# Designing a minibinder against a regulator of nucleoside diphosphate kinase domain protein

The target is the regulator of nucleoside diphosphate kinase N-terminal domain-containing protein from Hyphomicrobiales.

Target sequence: MAAAPPSLEINVLPSATLPDILINSDDYNRVSLLAERASGQMPYVSAYLERELNRAEVCDPWQPAGVSMGQRVMFRLDDEPMQRLGRLIYPNRAFGEKGSVPILGPVGAALIGMHRNSSIEWLDGGRLRTLTVLDYGW

Starting binder: PPPPLSPPRRRRRRRRRRLYYRLGFRLKRADNAIDDAVEEGGMDEEIARRLHEVLDKVHDALEDAYRRL

Predicted starting complex, target first:
Amino acid sequence: MAAAPPSLEINVLPSATLPDILINSDDYNRVSLLAERASGQMPYVSAYLERELNRAEVCDPWQPAGVSMGQRVMFRLDDEPMQRLGRLIYPNRAFGEKGSVPILGPVGAALIGMHRNSSIEWLDGGRLRTLTVLDYGW
Amino acid sequence: PPPPLSPPRRRRRRRRRRLYYRLGFRLKRADNAIDDAVEEGGMDEEIARRLHEVLDKVHDALEDAYRRL
């Protein structure tokens, strides 16, 4: 079973707002088209990406943003001591070395635009799962 | 009262970060242009794959340099 997107239940965090995300306009435009095209075959990931894109702050492509397409991202799943390193990629670059993280996957969709040290939570088969961004790019 | 003058090291580090963002922007635009060229039929997919491999290595080198700031 693919991991579900981060939790969409705002009530899981009593005072919660989702963490801010900042996406550069090139990524915003390209990921928006991709999510729209994927809505028929991957409705859950597409819907999640559309919600994230609708709430995202957008900046110019040459300015600092959160996690961006093409960057290597260091992140941690849950409380595991091992951190992971993966490059966020578009699907047409299914040029997959180990560690590629597709934007149309649950982890990739959660990562886009996130700031360092921010976290996303979701339910995977009734278990609360957490993704925390440790570092990325430039 | 205004803050004291920033040390020269702090200003130099901020300038280098801005440079790395601009370089990263150009590398990303190159990646996107390659994808667009394939989509428009102007570039062979195997050539594009090889170019992306080279650009990934440049991205990695830039990211490694940024982490050493």

All structures and changes in binding described here come from computation, not measurement.

Problem 1. Binder D64 forms a salt bridge with target R72. Would D64E hurt the binder's predicted grip? Solution. Yes, modelled binding weakens. E64 makes no lasting contact, and binder D60 loses its packing and backbone hydrogen bond with target R72. The charge is unchanged, so the extra length probably fits poorly.

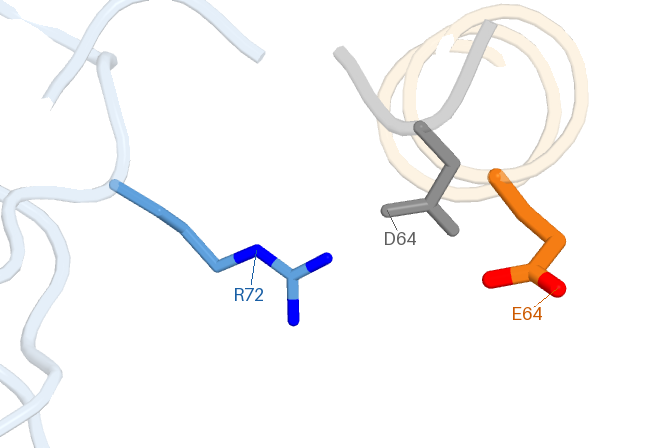
D64E beside target R72, with the old side chain gray, the new one orange and the target blue. Each close-up shows one of several predicted models, with close polar atoms joined by dashes; the text counts only contacts that most of the models share.

Problem 2. Binder D60 pairs with target R72 and R87. Is D60A predicted to be a stronger binder? Solution. No, it is predicted to be a far weaker one. No reliable bound structure emerges, plausibly because alanine cannot hold the arginines as a carboxylate does.

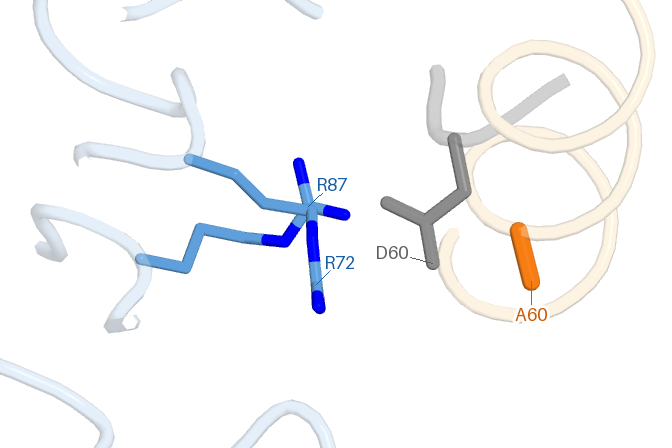
D60A with target R72 and R87.

Problem 3. Binder D36 pairs with target R30, D56 with target R93, and D60 with target R72 and R87. Will the modelled target be bound less tightly after D36Q+D56Q+D60Q? Solution. Yes, far less tightly in the prediction. The binder's placement becomes uncertain. Neutral amides cannot form salt bridges, a likely cause, though no single substitution can be blamed.

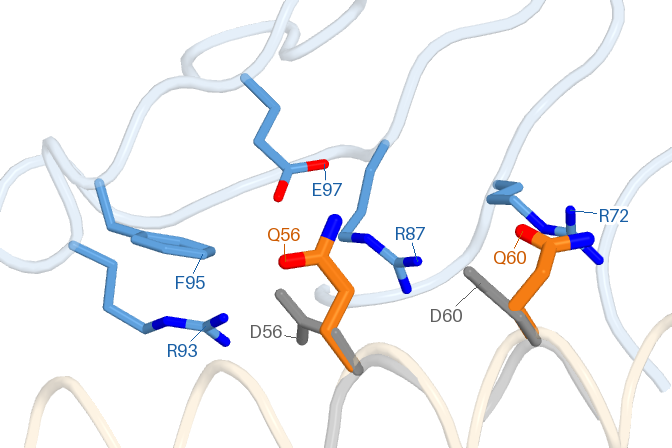
D60Q and D56Q overlaid on the earlier pose, near target R72, R87 and R93.

Problem 4. Binder H59 rests against target W138. Is H59F expected to enhance or reduce affinity? Solution. Neither is expected, and the starting design stays. F59 also lies against that tryptophan, suggesting that either ring serves.

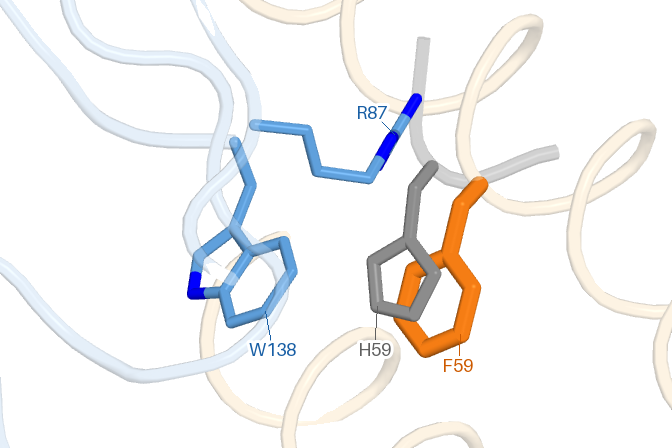
H59F with target R87 and W138.

Problem 5. Binder H52 touches target R93. Would H52Q be expected to bind less well than the best design so far? Solution. No, better binding is predicted, and H52Q is carried forward. Q52 keeps the contact, while binder H59 and E63 gain hydrogen bonds to target W138 and the G137 backbone, respectively. The flexible amide may let the helix settle better.

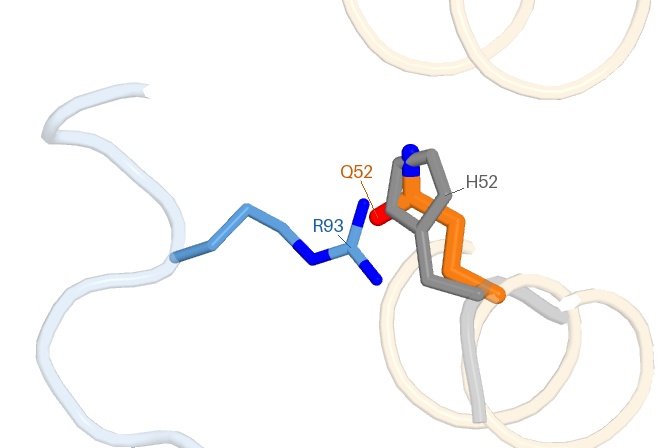
H52Q with target R93.

Problem 6. Binder Y21, H59 and E63 hydrogen-bond to target Q63, W138 and G137, respectively, and E63 also pairs with target R72. Would Y21F+H59N+E63F loosen the modelled grip? Solution. Yes, predicted binding weakens. N59 bonds to the target W138 backbone, but both phenylalanines offer only packing. Their lost polar contacts may explain the decline.

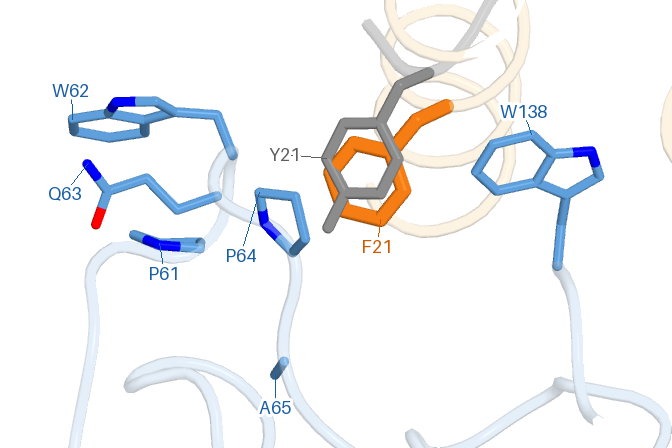
Y21F with target W62, Q63, P64 and W138.

Problem 7. Binder H59 touches and hydrogen-bonds to target W138. Is H59K a stronger binder in the model? Solution. No, it is predicted to bind about as well and is not kept. K59 still lies along the tryptophan, but repulsion from nearby target R87 and R93 may offset any benefit.

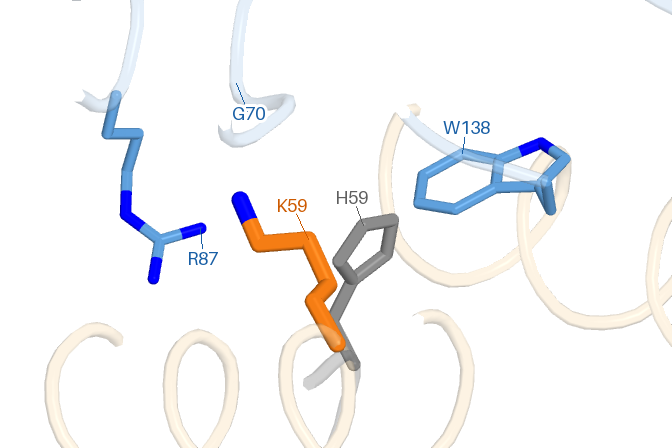
H59K with target G70, R87 and W138.

Problem 8. Binder Y21 nestles against target W62, Q63, P64 and W138, N32 contacts target R30, and R67 lies near target R72. Will predicted binding be looser after Y21V+N32D+R67W? Solution. Yes, it is predicted to be much looser. The mutant cannot be placed reliably, so contacts give no explanation. Losing the broad tyrosine ring is one possibility.

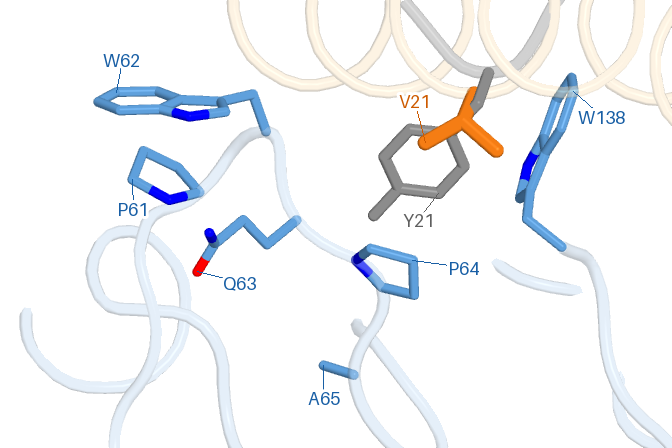
Y21V overlaid on the earlier pose, near target W62, P64 and W138.

Problem 9. Binder F25 lies against target P61 and W62, and Q52 against target R93, while binder R68 has no stable partner. Is F25Y+Q52Y+R68A expected to enhance or reduce affinity? Solution. A large reduction is expected. Both tyrosines preserve the packing, but binder R29 loses its salt bridge to target D26. Bulk at position 52 may disturb the fit, though this mutant does not isolate it.

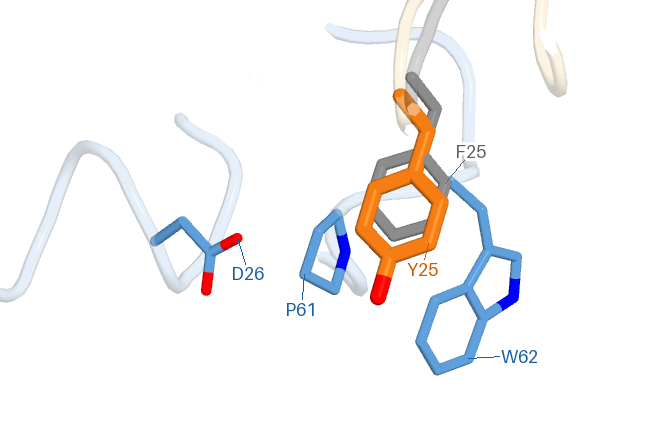
F25Y with target D26, P61 and W62.

Problem 10. Binder F25 touches target P61 and W62, D35 hydrogen-bonds to target N92, and binder E53 has no lasting contact. Would weaker binding be expected from F25Y+D35N+E53K? Solution. No, stronger binding is predicted, making this the best design so far. Y25 retains its packing, N35 meets target R93, K53 meets target F95, and binder Q52 bonds to the backbone of target A94 and F95. A closer hold on this loop probably helps.

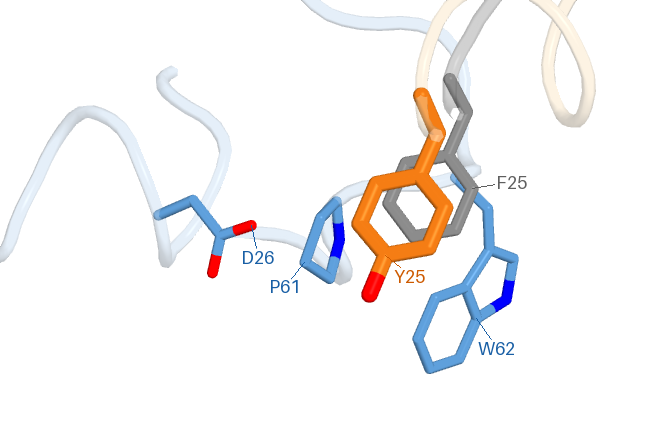
F25Y beside target D26, P61 and W62.

Problem 11. Binder D31 pairs with target R93, Q52 holds the target's R93–F95 loop, and Y66 touches target W138. Would D31W+Q52T+Y66W hurt the predicted grip? Solution. Yes, modelled binding weakens severely. No trustworthy arrangement is found. Removing an acid, shortening the glutamine and adding bulky rings could each contribute.

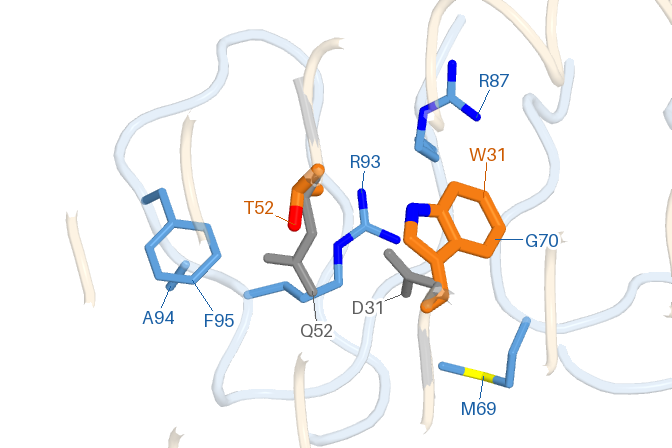
D31W and Q52T with target M69, R93, A94 and F95.

Problem 12. Binder K28 pairs with target D27, R49 touches target A94 and F95, and D60 bridges target R72 and R87. Is K28H+R49E+D60I computed to bind more strongly? Solution. No, it is computed to bind more weakly. H28 contacts target M69 and W138, and E49 keeps the loop packing, but I60 merely leans on target R72. Lost salt bridges are the likely cost, consistent with D60A.

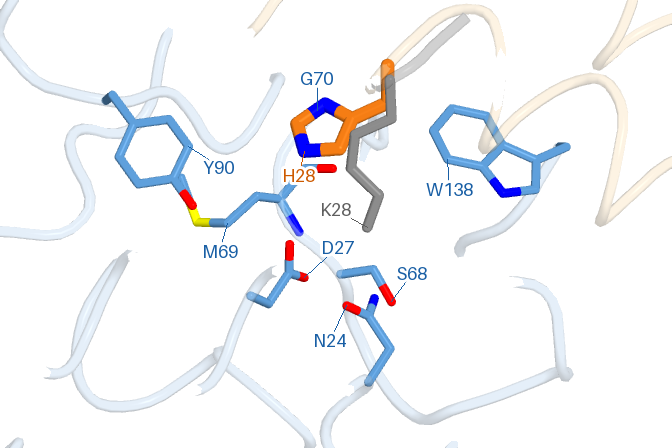
K28H with target D27, M69 and W138.

Problem 13. Binder R49 and Q52 hold the target's R93–F95 loop, while E63 contacts target R72, G137 and W138. Will modelled binding be less tight after R49K+Q52H+E63D? Solution. Yes, it is predicted to be far less tight. K49 disengages, H52 lacks the bonds to the loop backbone, and D63 keeps its salt bridge but loses its packing. Reach and hydrogen bonding seem to matter even when charge is conserved.

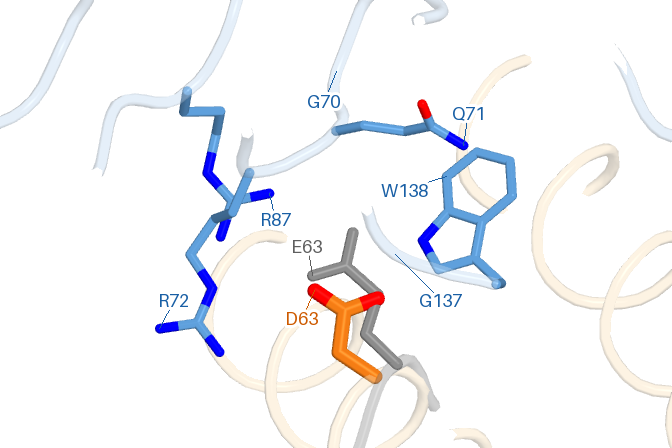
E63D with target R72, G137 and W138.

Problem 14. Binder K28 pairs with target D27, H59 touches target W138, and binder V58 has no stable target contact. Is K28Q+V58A+H59K expected to raise or lower affinity? Solution. It is expected to raise it, and all three substitutions are kept. Q28 rests on target M69, K59 lies along target R87 and W138, and A58 stays clear. Added packing may outweigh charge repulsion, although H59K alone made little difference earlier.

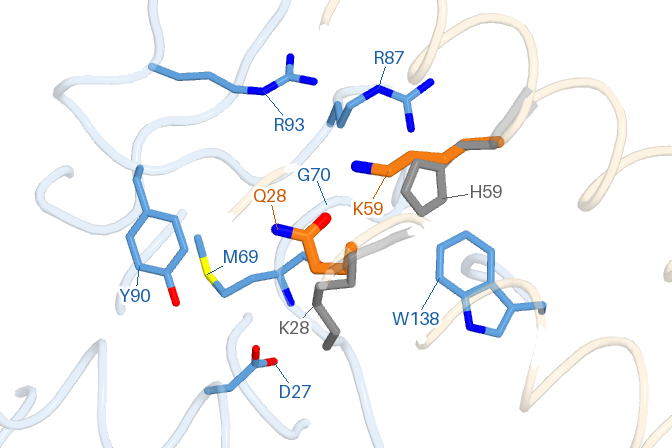
H59K and K28Q with target D27, M69, R87 and W138.

Problem 15. Binder Q28 touches target M69, while binder Q52 and K53 engage the target's R93–F95 loop. Would poorer binding be expected from Q28A+Q52Y+K53E? Solution. Yes, weaker binding is predicted. A28 and E53 lose contact, and Y52 touches target R93 without the glutamine's hydrogen bonds. A looser hold on the loop probably contributes.

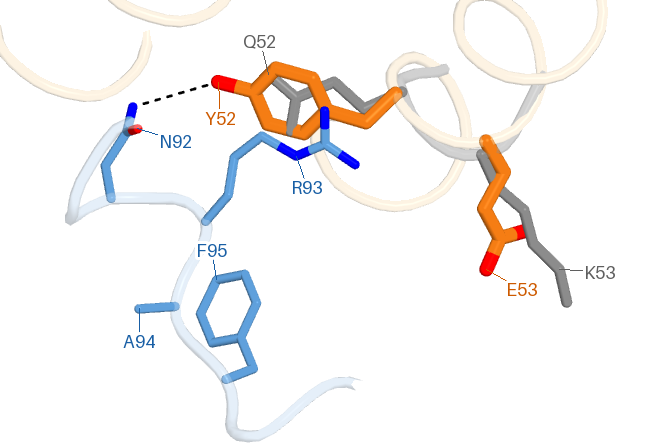
Q52Y and K53E with target N92, R93, A94 and F95.

Problem 16. Binder I34 makes no persistent target contact. Would I34V hurt the modelled grip? Solution. No, predicted binding holds steady, and I34 stays. Valine makes no contact either, which likely explains the indifference.

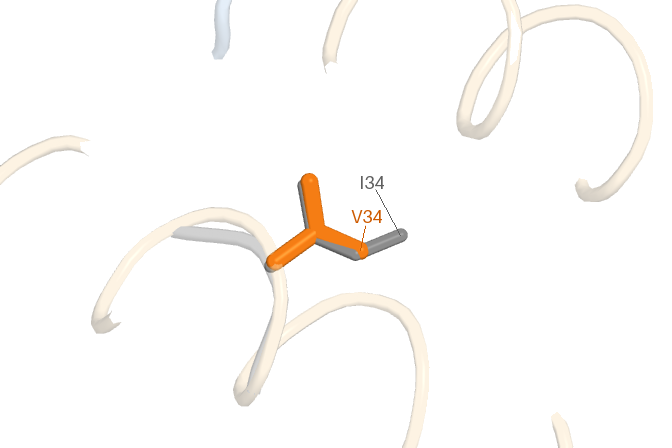
I34V, with no target residue near enough to draw.

Problem 17. Binder D56 pairs with target R87 and R93, touches target F95 and sits near target E97. Is D56W predicted to be a stronger binder? Solution. No, it is predicted to be a much weaker one. W56 spreads across target R87, F95, E97 and S100, but the salt bridges vanish, as does that between binder D31 and target R93. Extra surface apparently cannot replace charge pairing.

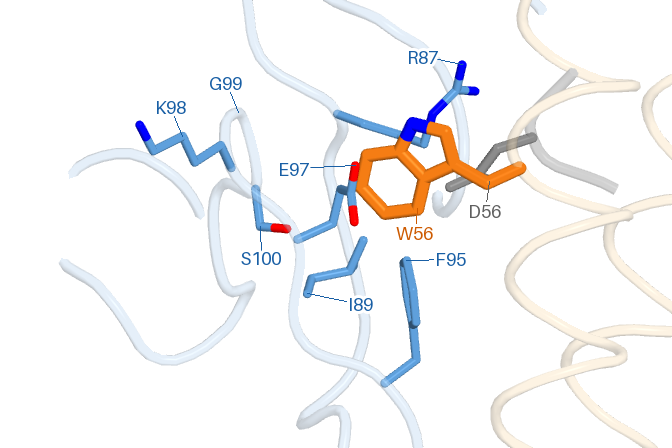
D56W with target R87, F95, E97 and S100.

Problem 18. Binder Y20 grazes target W138, D56 bridges target R87 and R93, and R67 pairs with target D135. Will computed binding be looser after Y20F+D56F+R67P? Solution. Yes, it is computed to be far looser. The binder shifts, F20 and P67 make no lasting contact, and F56 rests against target R87 and E97. Lost salt bridges probably hurt, and proline may also distort the helix.

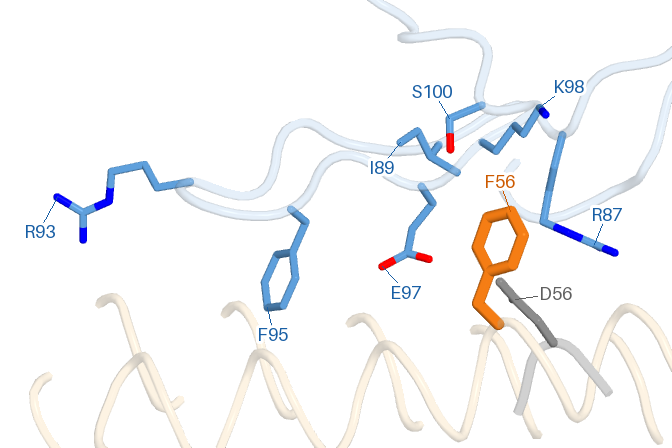
D56F with target R87, R93, F95 and E97.

Problem 19. Binder Y20 and A48 just brush target W138 and A94, respectively, while D60 bridges target R72 and R87. Would Y20R+A48G+D60S be expected to bind less well than the best design so far? Solution. Yes, weaker binding is predicted. R20 bonds to the target W138 backbone, G48 has no contact, and S60 hydrogen-bonds to target R87. These bonds seem insufficient to replace the acid, and glycine may destabilize the helix.

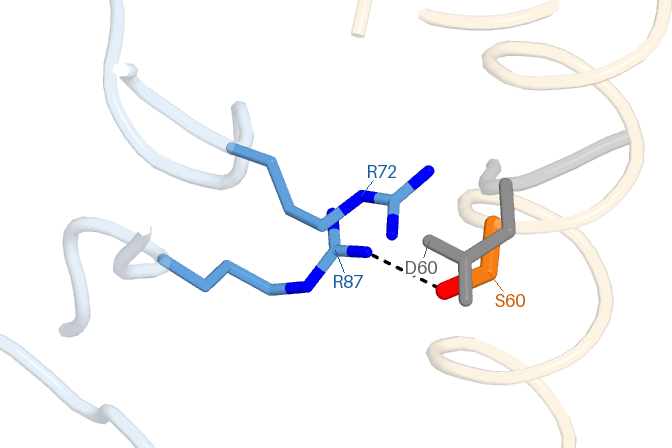
D60S with target R72 and R87.

The best design overall carries F25Y+K28Q+D35N+H52Q+E53K+V58A+H59K and is predicted to bind far better than the start, with a confidently modelled interface.

Final binder: PPPPLSPPRRRRRRRRRRLYYRLGYRLQRADNAINDAVEEGGMDEEIARRLQKVLDKAKDALEDAYRRL

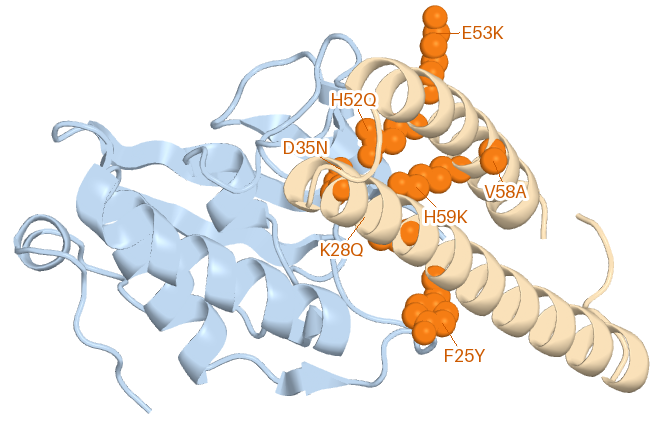
The final complex, with the target pale blue, the binder pale orange and the changed side chains as orange spheres.

The predictions favor acids facing this target's arginines. Binder D56 and D60, which engage target R72, R87 and R93, have the clearest support, since replacing either alone was very costly. Aspartate is also preferred to glutamate at binder position 64. Binder D31, D36, E39 and E63 add salt bridges, though none was tested alone.

At the target's R93–F95 loop, the predictions favor glutamine at binder position 52, where it can hydrogen-bond to the backbone. Binder N35 and K53 beside this loop, and Q28 against target M69, are supported only as parts of combinations. Aromatic binder residues Y21, Y25 and Y66 cover target P61, W62, P64 and W138, while binder position 59 accepts histidine, phenylalanine or lysine against W138.

Above all, the predictions argue against trading the central acids for neutral side chains, whether small or bulky. They also disfavor rings at binder position 52 and, less certainly, shorter side chains at 21 and 63 or proline and glycine within the second helix.